Side-chain substitutions in a minibinder against a bacterial NlpC/P60 domain-containing protein

Target sequence: MMAAVMIALMAGCSSSPPRDRGWDGAPVFGSASRPDYDAERGEDVVRHALGYVGIPYRYGGNSAETGFDCSGLVWRVYRQATGITLPRDTYGISRTGIAIRSRELAPGDLVFFNTARRPYSHVGIYLGGDRFVHAPSSGGKVSVSRLSNRYWRHRFDGGRRIAF

Starting binder sequence: HHFDEIEDLDKYNPNDPDDVEEMLHIFQDGVEIVLRDKGLSAKEKKKRLKKMIKKLLKLVPELKENLEKMAEQNPEFAAAFYEVMQ

The two are predicted to dock like this:
Amino acid sequence: MMAAVMIALMAGCSSSPPRDRGWDGAPVFGSASRPDYDAERGEDVVRHALGYVGIPYRYGGNSAETGFDCSGLVWRVYRQATGITLPRDTYGISRTGIAIRSRELAPGDLVFFNTARRPYSHVGIYLGGDRFVHAPSSGGKVSVSRLSNRYWRHRFDGGRRIAF
Amino acid sequence: HHFDEIEDLDKYNPNDPDDVEEMLHIFQDGVEIVLRDKGLSAKEKKKRLKKMIKKLLKLVPELKENLEKMAEQNPEFAAAFYEVMQ
């Protein structure tokens, strides 16, 4: 009994990756770091994204003149801040870069949501802490939303870091 | 399929801005689901949208401006919205 318990405890004490979900099943955001994060690049992405706050939502839009949809905002920001041309659609973006657990999100990473019962249907740019910036939907504008808001929290599908 | 989140809008507090934001997003999801449903005729879509619009605006009348902006970008939604507003 003691040897089996000690062995299980020792095996259970191996370094575990940070959890993406808390005790209630909700995501935990931004509490761990990864060595592959470039803070200067992340800050540049965030700065460009915040520069578009207030621009109206427009389906298919990808510029301040036309307005933005969710993937159009991300596409424009990453092109301007990093020179990287992402896929224009949310699904394509969701397969780009590397998957990042919610605890390991850092400013400039991408956050994905299941809106209208479609996984990876919505994308925004993580700002750090409890916030992300996005073009939410028809009737809205580029704005900052809270990850702790129940709508977004329960629909979180994952994070991605675009390498560079 | 029924839009369970729309039927549950009554559980939210319309005086709480966070709840109102969530209610709006749930409504917008329901609109998208109805509009993309290939099993519904245009007439059936409009009928459902009108019921959803009436329910939301009864609970949160101040969201009328948001719905006006939605109508500017979606003719099928607009048809339902302006019939409710008559």
């Amino acid at each position: 009994m003691m040897a089996a318990v000690m062995i299980a405890l020792m095996a259970g004490c191996s370094s575990s990756p940070p959890r993406d979900r808390g005790w209630d099943g909700a995501p935990v955001f931004g509490s761990a770091s990864r060595p592959d994060y470039d803070a200067e690049r992340g800050e540049d992405v965030v700065r460009h994204a915040l520069g578009y706050v207030g621009i109206p939502y427009r389906y298919g839009g990808n510029s301040a003149e036309t307005g933005f949809d969710c993937s159009g905002l991300v596409w424009r920001v990453y092109r301007q801040a990093t020179g990287i041309t992402l896929p224009r659609d949310t699904y394509g973006i969701s397969r780009t870069g590397i998957a990042i657990r919610s605890r390991e999100l850092a400013p400039g990473d991408l956050v994905f949501f299941n809106t209208a019962r479609r996984p990876y249907s919505h994308v925004g740019i993580y700002l750090g802490g409890d916030r992300f910036v996005h073009a939410p939907s028809s009737g809205g504008k580029v704005s900052v939303s809270r990850l702790s808001n129940r709508y977004w929290r329960h629909r979180f599908d994952g994070g991605r870091r675009i390498a560079f | 399929h029924h839009f369970d989140e729309i039927e549950d809008l009554d559980k939210y507090n319309p005086n709480d801005p966070d709840d109102v934001e969530e209610m709006l997003h749930i409504f917008q999801d329901g609109v998208e689901i109805v509009l993309r449903d290939k099993g519904l005729s245009a007439k059936e879509k409009k009928k459902r949208l009108k019921k959803m619009i009436k329910k939301l605006l009864k609970l949160v009348p101040e969201l009328k401006e948001n719905l006006e902006k939605m109508a500017e970008q979606n003719p099928e939604f607009a048809a339902a919205f302006y019939e409710v507003m008559q």

All structures and binding effects described here were predicted by computation, and none was measured.

The first mutant carried D29N and I33V in binder helix 2, and its predicted affinity was lower than that of the starting design, the initial reference. D29 had formed a salt bridge with target R155 and hydrogen bonds to target Y151 and the A116 backbone. Neutral N29 engaged target T115 instead, the shorter V33 lost hold of target A116 and R117, and the binder shifted position. Either substitution could have been responsible.

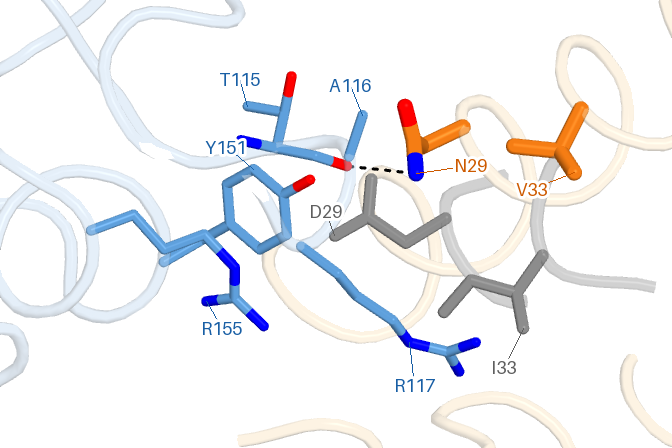
D29N and I33V near target T115, A116, R117, Y151 and R155, with old side chains in gray, new ones in orange and target residues in blue. The close-ups each come from a single predicted structure, whose polar contacts are dashed; a bond that most other predictions lack is treated as absent in the text.

Together, E22D, E32T and K69A were predicted to boost binding. In helix 2, D22 exchanged a salt bridge with target R150 for a hydrogen bond to target N149, while T32 gave up a salt bridge with target R118 but stayed against target A116. In helix 4, A69 only grazed target G139, where the lysine had rested. These contacts did not explain the gain. The triple mutant became the reference.

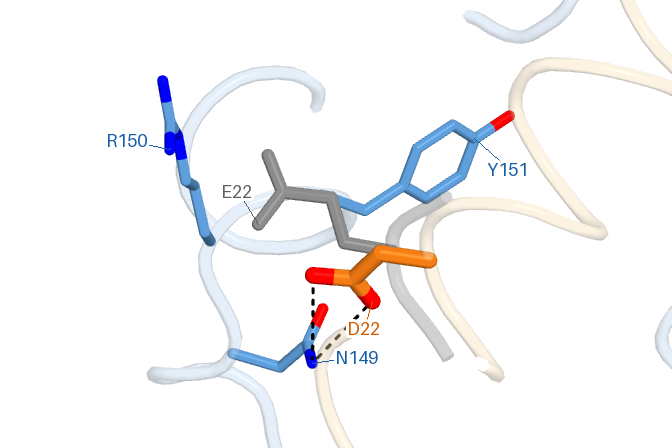
E22D beside target N149, R150 and Y151.

With H25R in helix 2, the binder was less likely to bind, by the model. Arginine lay against target Y151 and W152, as histidine had, and added a hydrogen bond to target S145. A long, positively charged side chain may have been unwelcome on this arginine-rich target, despite the extra bond.

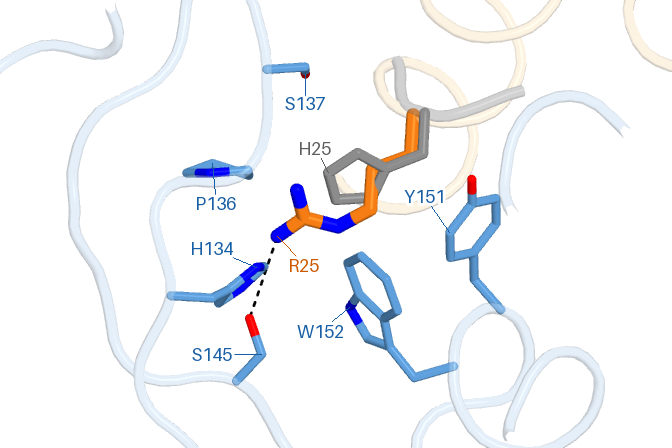
H25R among target H134, P136, S137, S145, Y151 and W152.

Pairing D18L with E21H in helix 2 gave a much lower predicted affinity. D18 and E21 had only brushed target N149 and S145, respectively, and neither replacement made a lasting contact. Binder E5 also lost its salt bridge with target R117. Removing two acidic side chains plausibly weakened the attraction to a basic surface.

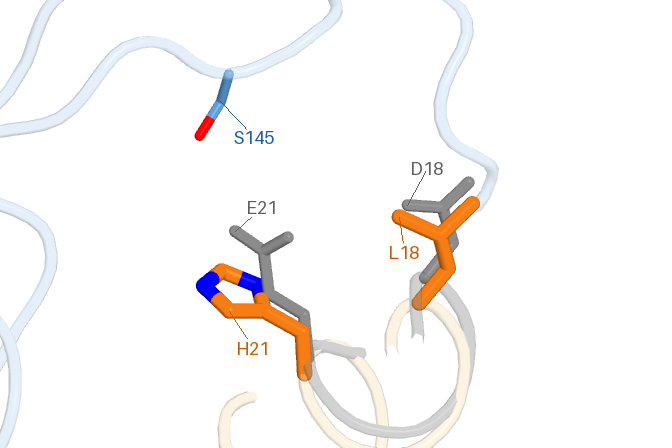
E21H and D18L, shown with target S145.

H25M left predicted affinity about the same, and the reference was retained. Methionine covered target Y151 and W152 much as histidine had, suggesting that this aromatic patch did not need a ring as its partner. Elsewhere, binder Q73 lost its hydrogen bond to the backbone of target Y57.

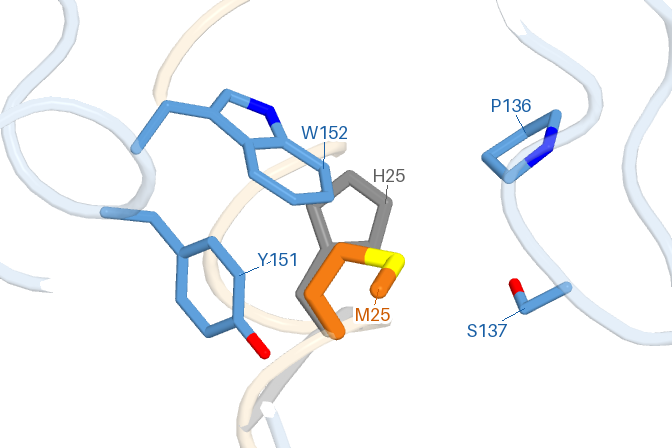
H25M beside target P136, S137, Y151 and W152.

The T32V mutant was about as likely to bind as the reference, by the model, and was not carried forward. Threonine and valine have nearly the same shape, and both sat against target A116. The threonine hydroxyl therefore seemed dispensable.

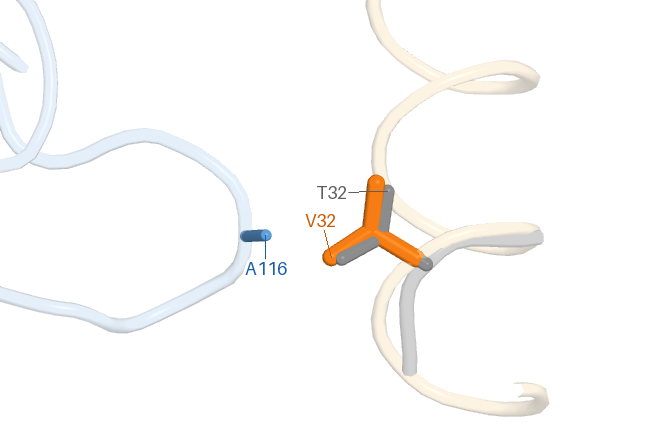
T32V next to target A116.

H25Q made little difference to predicted binding and was also set aside. Glutamine preserved the contact with target Y151 and W152 and added a hydrogen bond to target S137. As with arginine, an extra bond from this position brought no benefit, whereas both uncharged replacements had been tolerated.

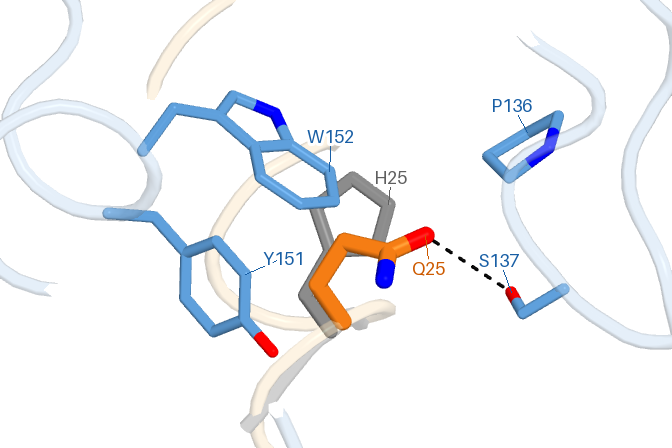
H25Q beside target P136, S137, Y151 and W152.

The combination of Y12L, D29F and N66L was predicted to diminish binding severely. The binder could no longer be placed reliably, so the new contacts were unknown. In the reference, loop residue Y12 had leaned on target R150, and N66 in helix 4 had hydrogen-bonded to the backbone of target G139. Phenylalanine could supply none of the polar bonds of D29, a likely cost, though the three effects could not be separated.

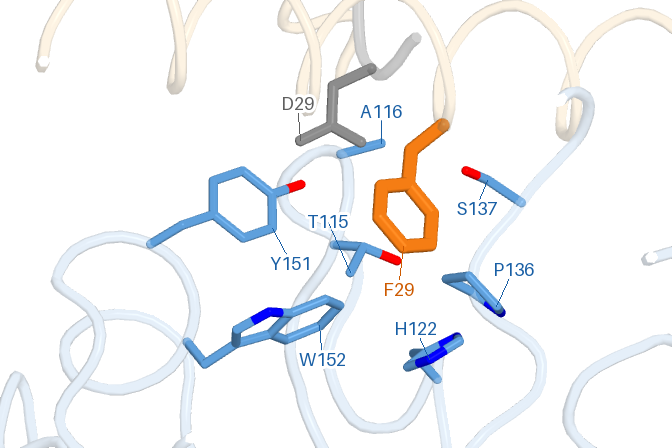
D29F, shown with target T115, A116, H122, P136, S137, Y151 and W152.

A mutant bearing H2F and I33A was far less likely to bind, by the model. Position 2, in the N-terminal loop, made only glancing contact with target R117 before and after. Alanine at 33 lost the contacts that isoleucine had made with target A116 and R117, and binder D29 and T32 also came away from A116. This suggested that the bulk of I33 helped seat helix 2 against that target loop.

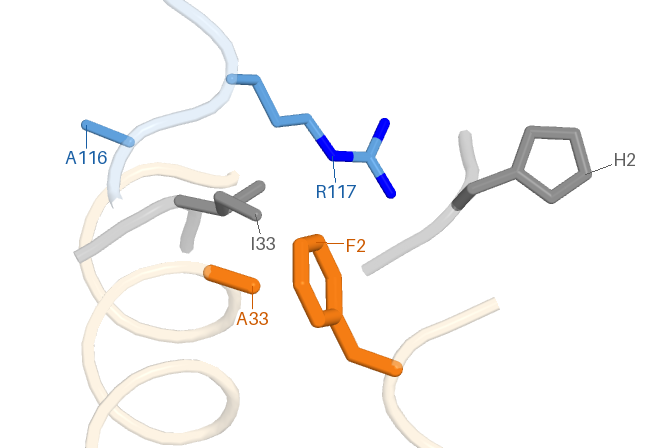
I33A and H2F near target A116 and R117.

Predicted affinity was much lower with D29Q and R36K, both in helix 2, and no dependable binding arrangement emerged. R36 had lain against target R118, despite their like charges, and had hydrogen-bonded to the backbone of target A116. Lysine lacks arginine's flat guanidinium group, and glutamine lacks the charge with which D29 had paired with target R155. Either loss, or both, may have unsettled the complex.

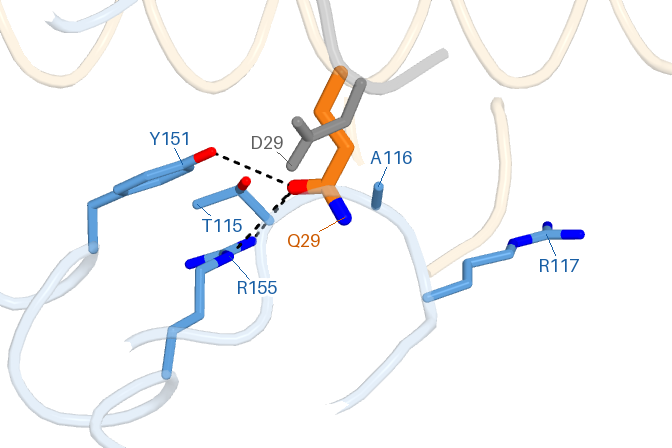
D29Q, shown with target T115, A116, R117, Y151 and R155.

Introducing E5L, D29E and Q73D was predicted to diminish binding. E29 preserved the aspartate's polar bonds but no longer nestled against target T115 and Y151. L5, in the N-terminal loop, lost the salt bridge with target R117. In helix 4, Q73 had reached target R58 and the backbone of Y57 and Y59, whereas the shorter D73 engaged target S138. Keeping the charge at 29 was thus not enough in this combination.

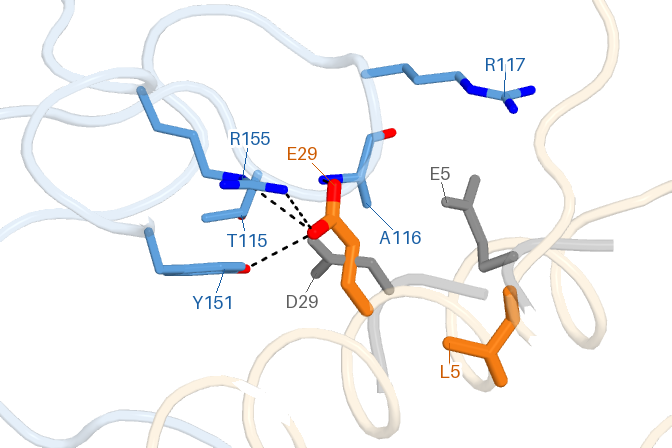
D29E and E5L near target T115, A116, R117, Y151 and R155.

D22A gave a higher predicted affinity and became the new reference. Aspartate had hydrogen-bonded to target N149 and pressed against target Y151, and alanine scarcely reached either. Its neighbors gained, however: the backbone of binder D18 bonded to target N149, binder D19 formed a salt bridge with target R150, and binder E21 bonded to target S145. A small, helix-favoring residue may have let this end of helix 2 settle more comfortably.

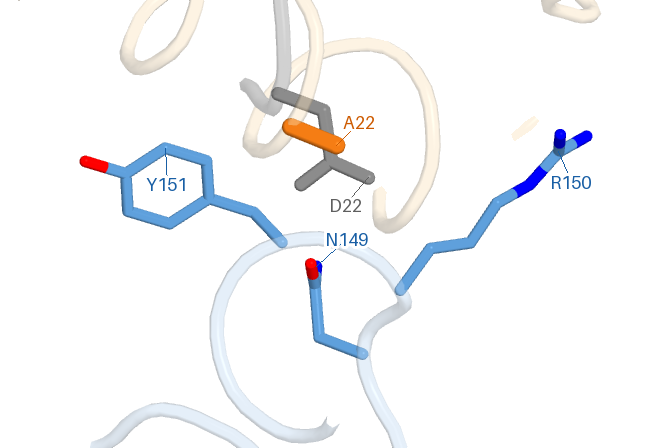
D22A beside target N149, R150 and Y151.

E21Q, D29L and I33V together made the binder much less likely to bind, by the model. E21 had hydrogen-bonded to target S145, N149 and W152, whereas Q21 reached target S143 and S145. L29 touched target T115 and A116 but could form none of the aspartate's side-chain bonds, and V33 again fell short of the target. The binder shifted, and its T32 and R36 lost contacts with target A116, much as expected if positions 29 and 33 anchored the helix.

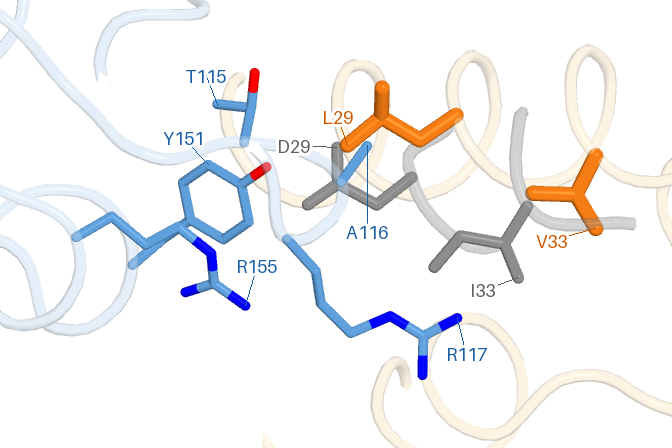
D29L and I33V near target T115, A116, R117, Y151 and R155.

For A22K with T32S, predicted affinity was far lower, and the model found no convincing placement. Lysine introduced length and positive charge at a position that had been close to target R150, while serine removed a methyl group from the residue facing target A116. Repulsion or crowding at 22 was plausible, but neither substitution was tested alone.

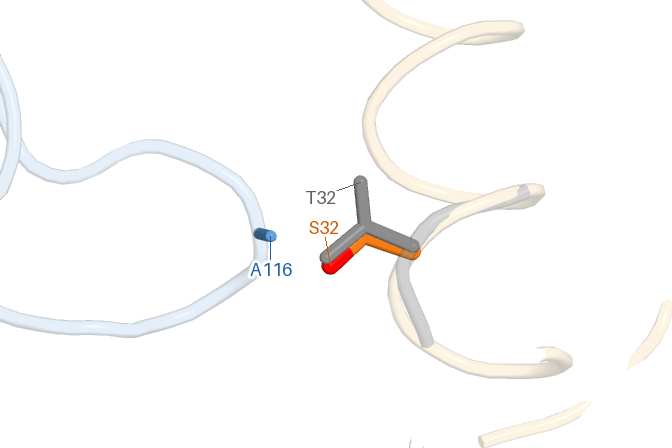
T32S near target A116, with the mutant superimposed on the pose of the reference.

Combining E5G with H25M was predicted to boost binding, and this mutant became the reference. Glycine gave up the salt bridge that E5 had by then formed with target R155. In its place, binder F3 settled against target N114 and R155, and the backbone of binder D4 hydrogen-bonded to R155. M25 kept the contact with target Y151 and W152 but not that with P136. Since H25M alone had been neutral in an earlier reference, a more flexible N-terminal loop was a reasonable explanation, although E5G was never tested by itself.

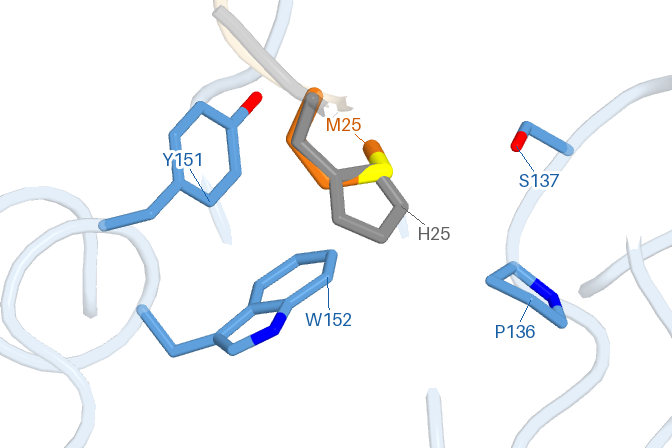
H25M with target P136, S137, Y151 and W152.

The mutant with H2N, K11A and E21Q was less likely to bind, by the model. Position 2 had no lasting target contact either way, and A11 in helix 1 kept the backbone hydrogen bond to target R150. Q21 again reached target S143 and S145 while losing N149 and W152, and binder Q28 lost its bond to target S137. The clearest local change was at 21, suggesting that glutamate suited this site better than its neutral amide.

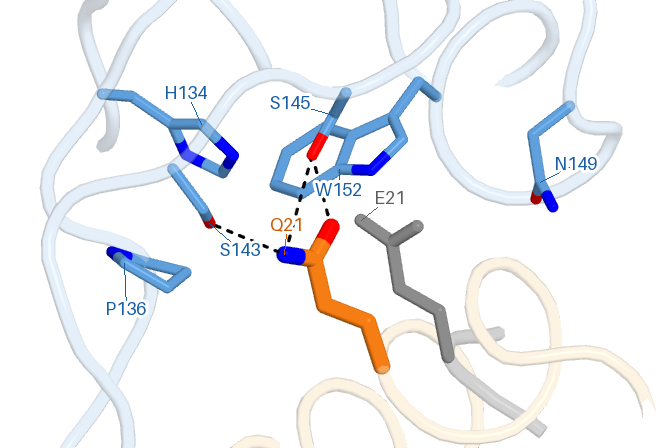
E21Q among target H134, P136, S143, S145, N149 and W152.

The best design overall carried E5G, E22A, H25M, E32T and K69A. Its interface was modelled with confidence, and its predicted affinity was much higher than that of the starting design.

Final binder sequence: HHFDGIEDLDKYNPNDPDDVEAMLMIFQDGVTIVLRDKGLSAKEKKKRLKKMIKKLLKLVPELKENLEAMAEQNPEFAAAFYEVMQ

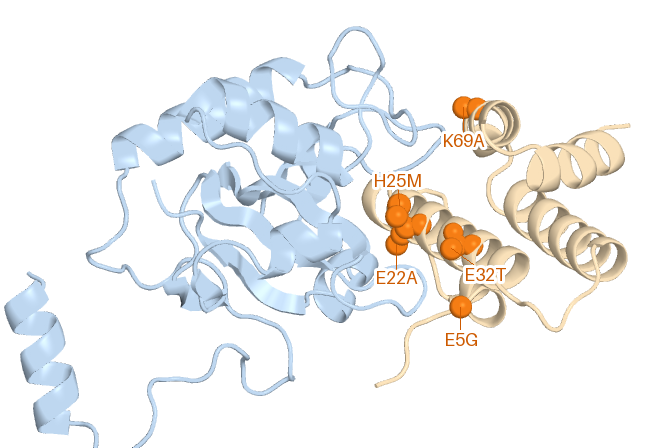
The final complex, with the target in pale blue, the binder in pale orange and side chains that differ from the start as orange spheres.

The predictions favored a binder whose helix 2 carried most of the interface. At its center, D29 joined target A116, Y151 and R155, and I33 supplied hydrophobic bulk against target A116 and R117. Every mutant altering either position fared worse, though always alongside other substitutions. Acidic binder residues also suited the nearby target surface, with D18 facing R146, D19 facing R150, and E21 bonding to S145, N149 and W152. Position 22 did best with alanine, position 25 accepted uncharged histidine, methionine or glutamine against target Y151 and W152, and position 32 accepted threonine or valine against target A116.

Around this core, the favored binder kept Q28, R36, N66 and Q73 for hydrogen bonds to target loops and Y12 against target R150, with glycine at 5 and F3 resting on target R155. The predictions argued against arginine at 25 and, less directly, against lysine at 22, smaller side chains at 33, and loss of the acids at 21 and 29.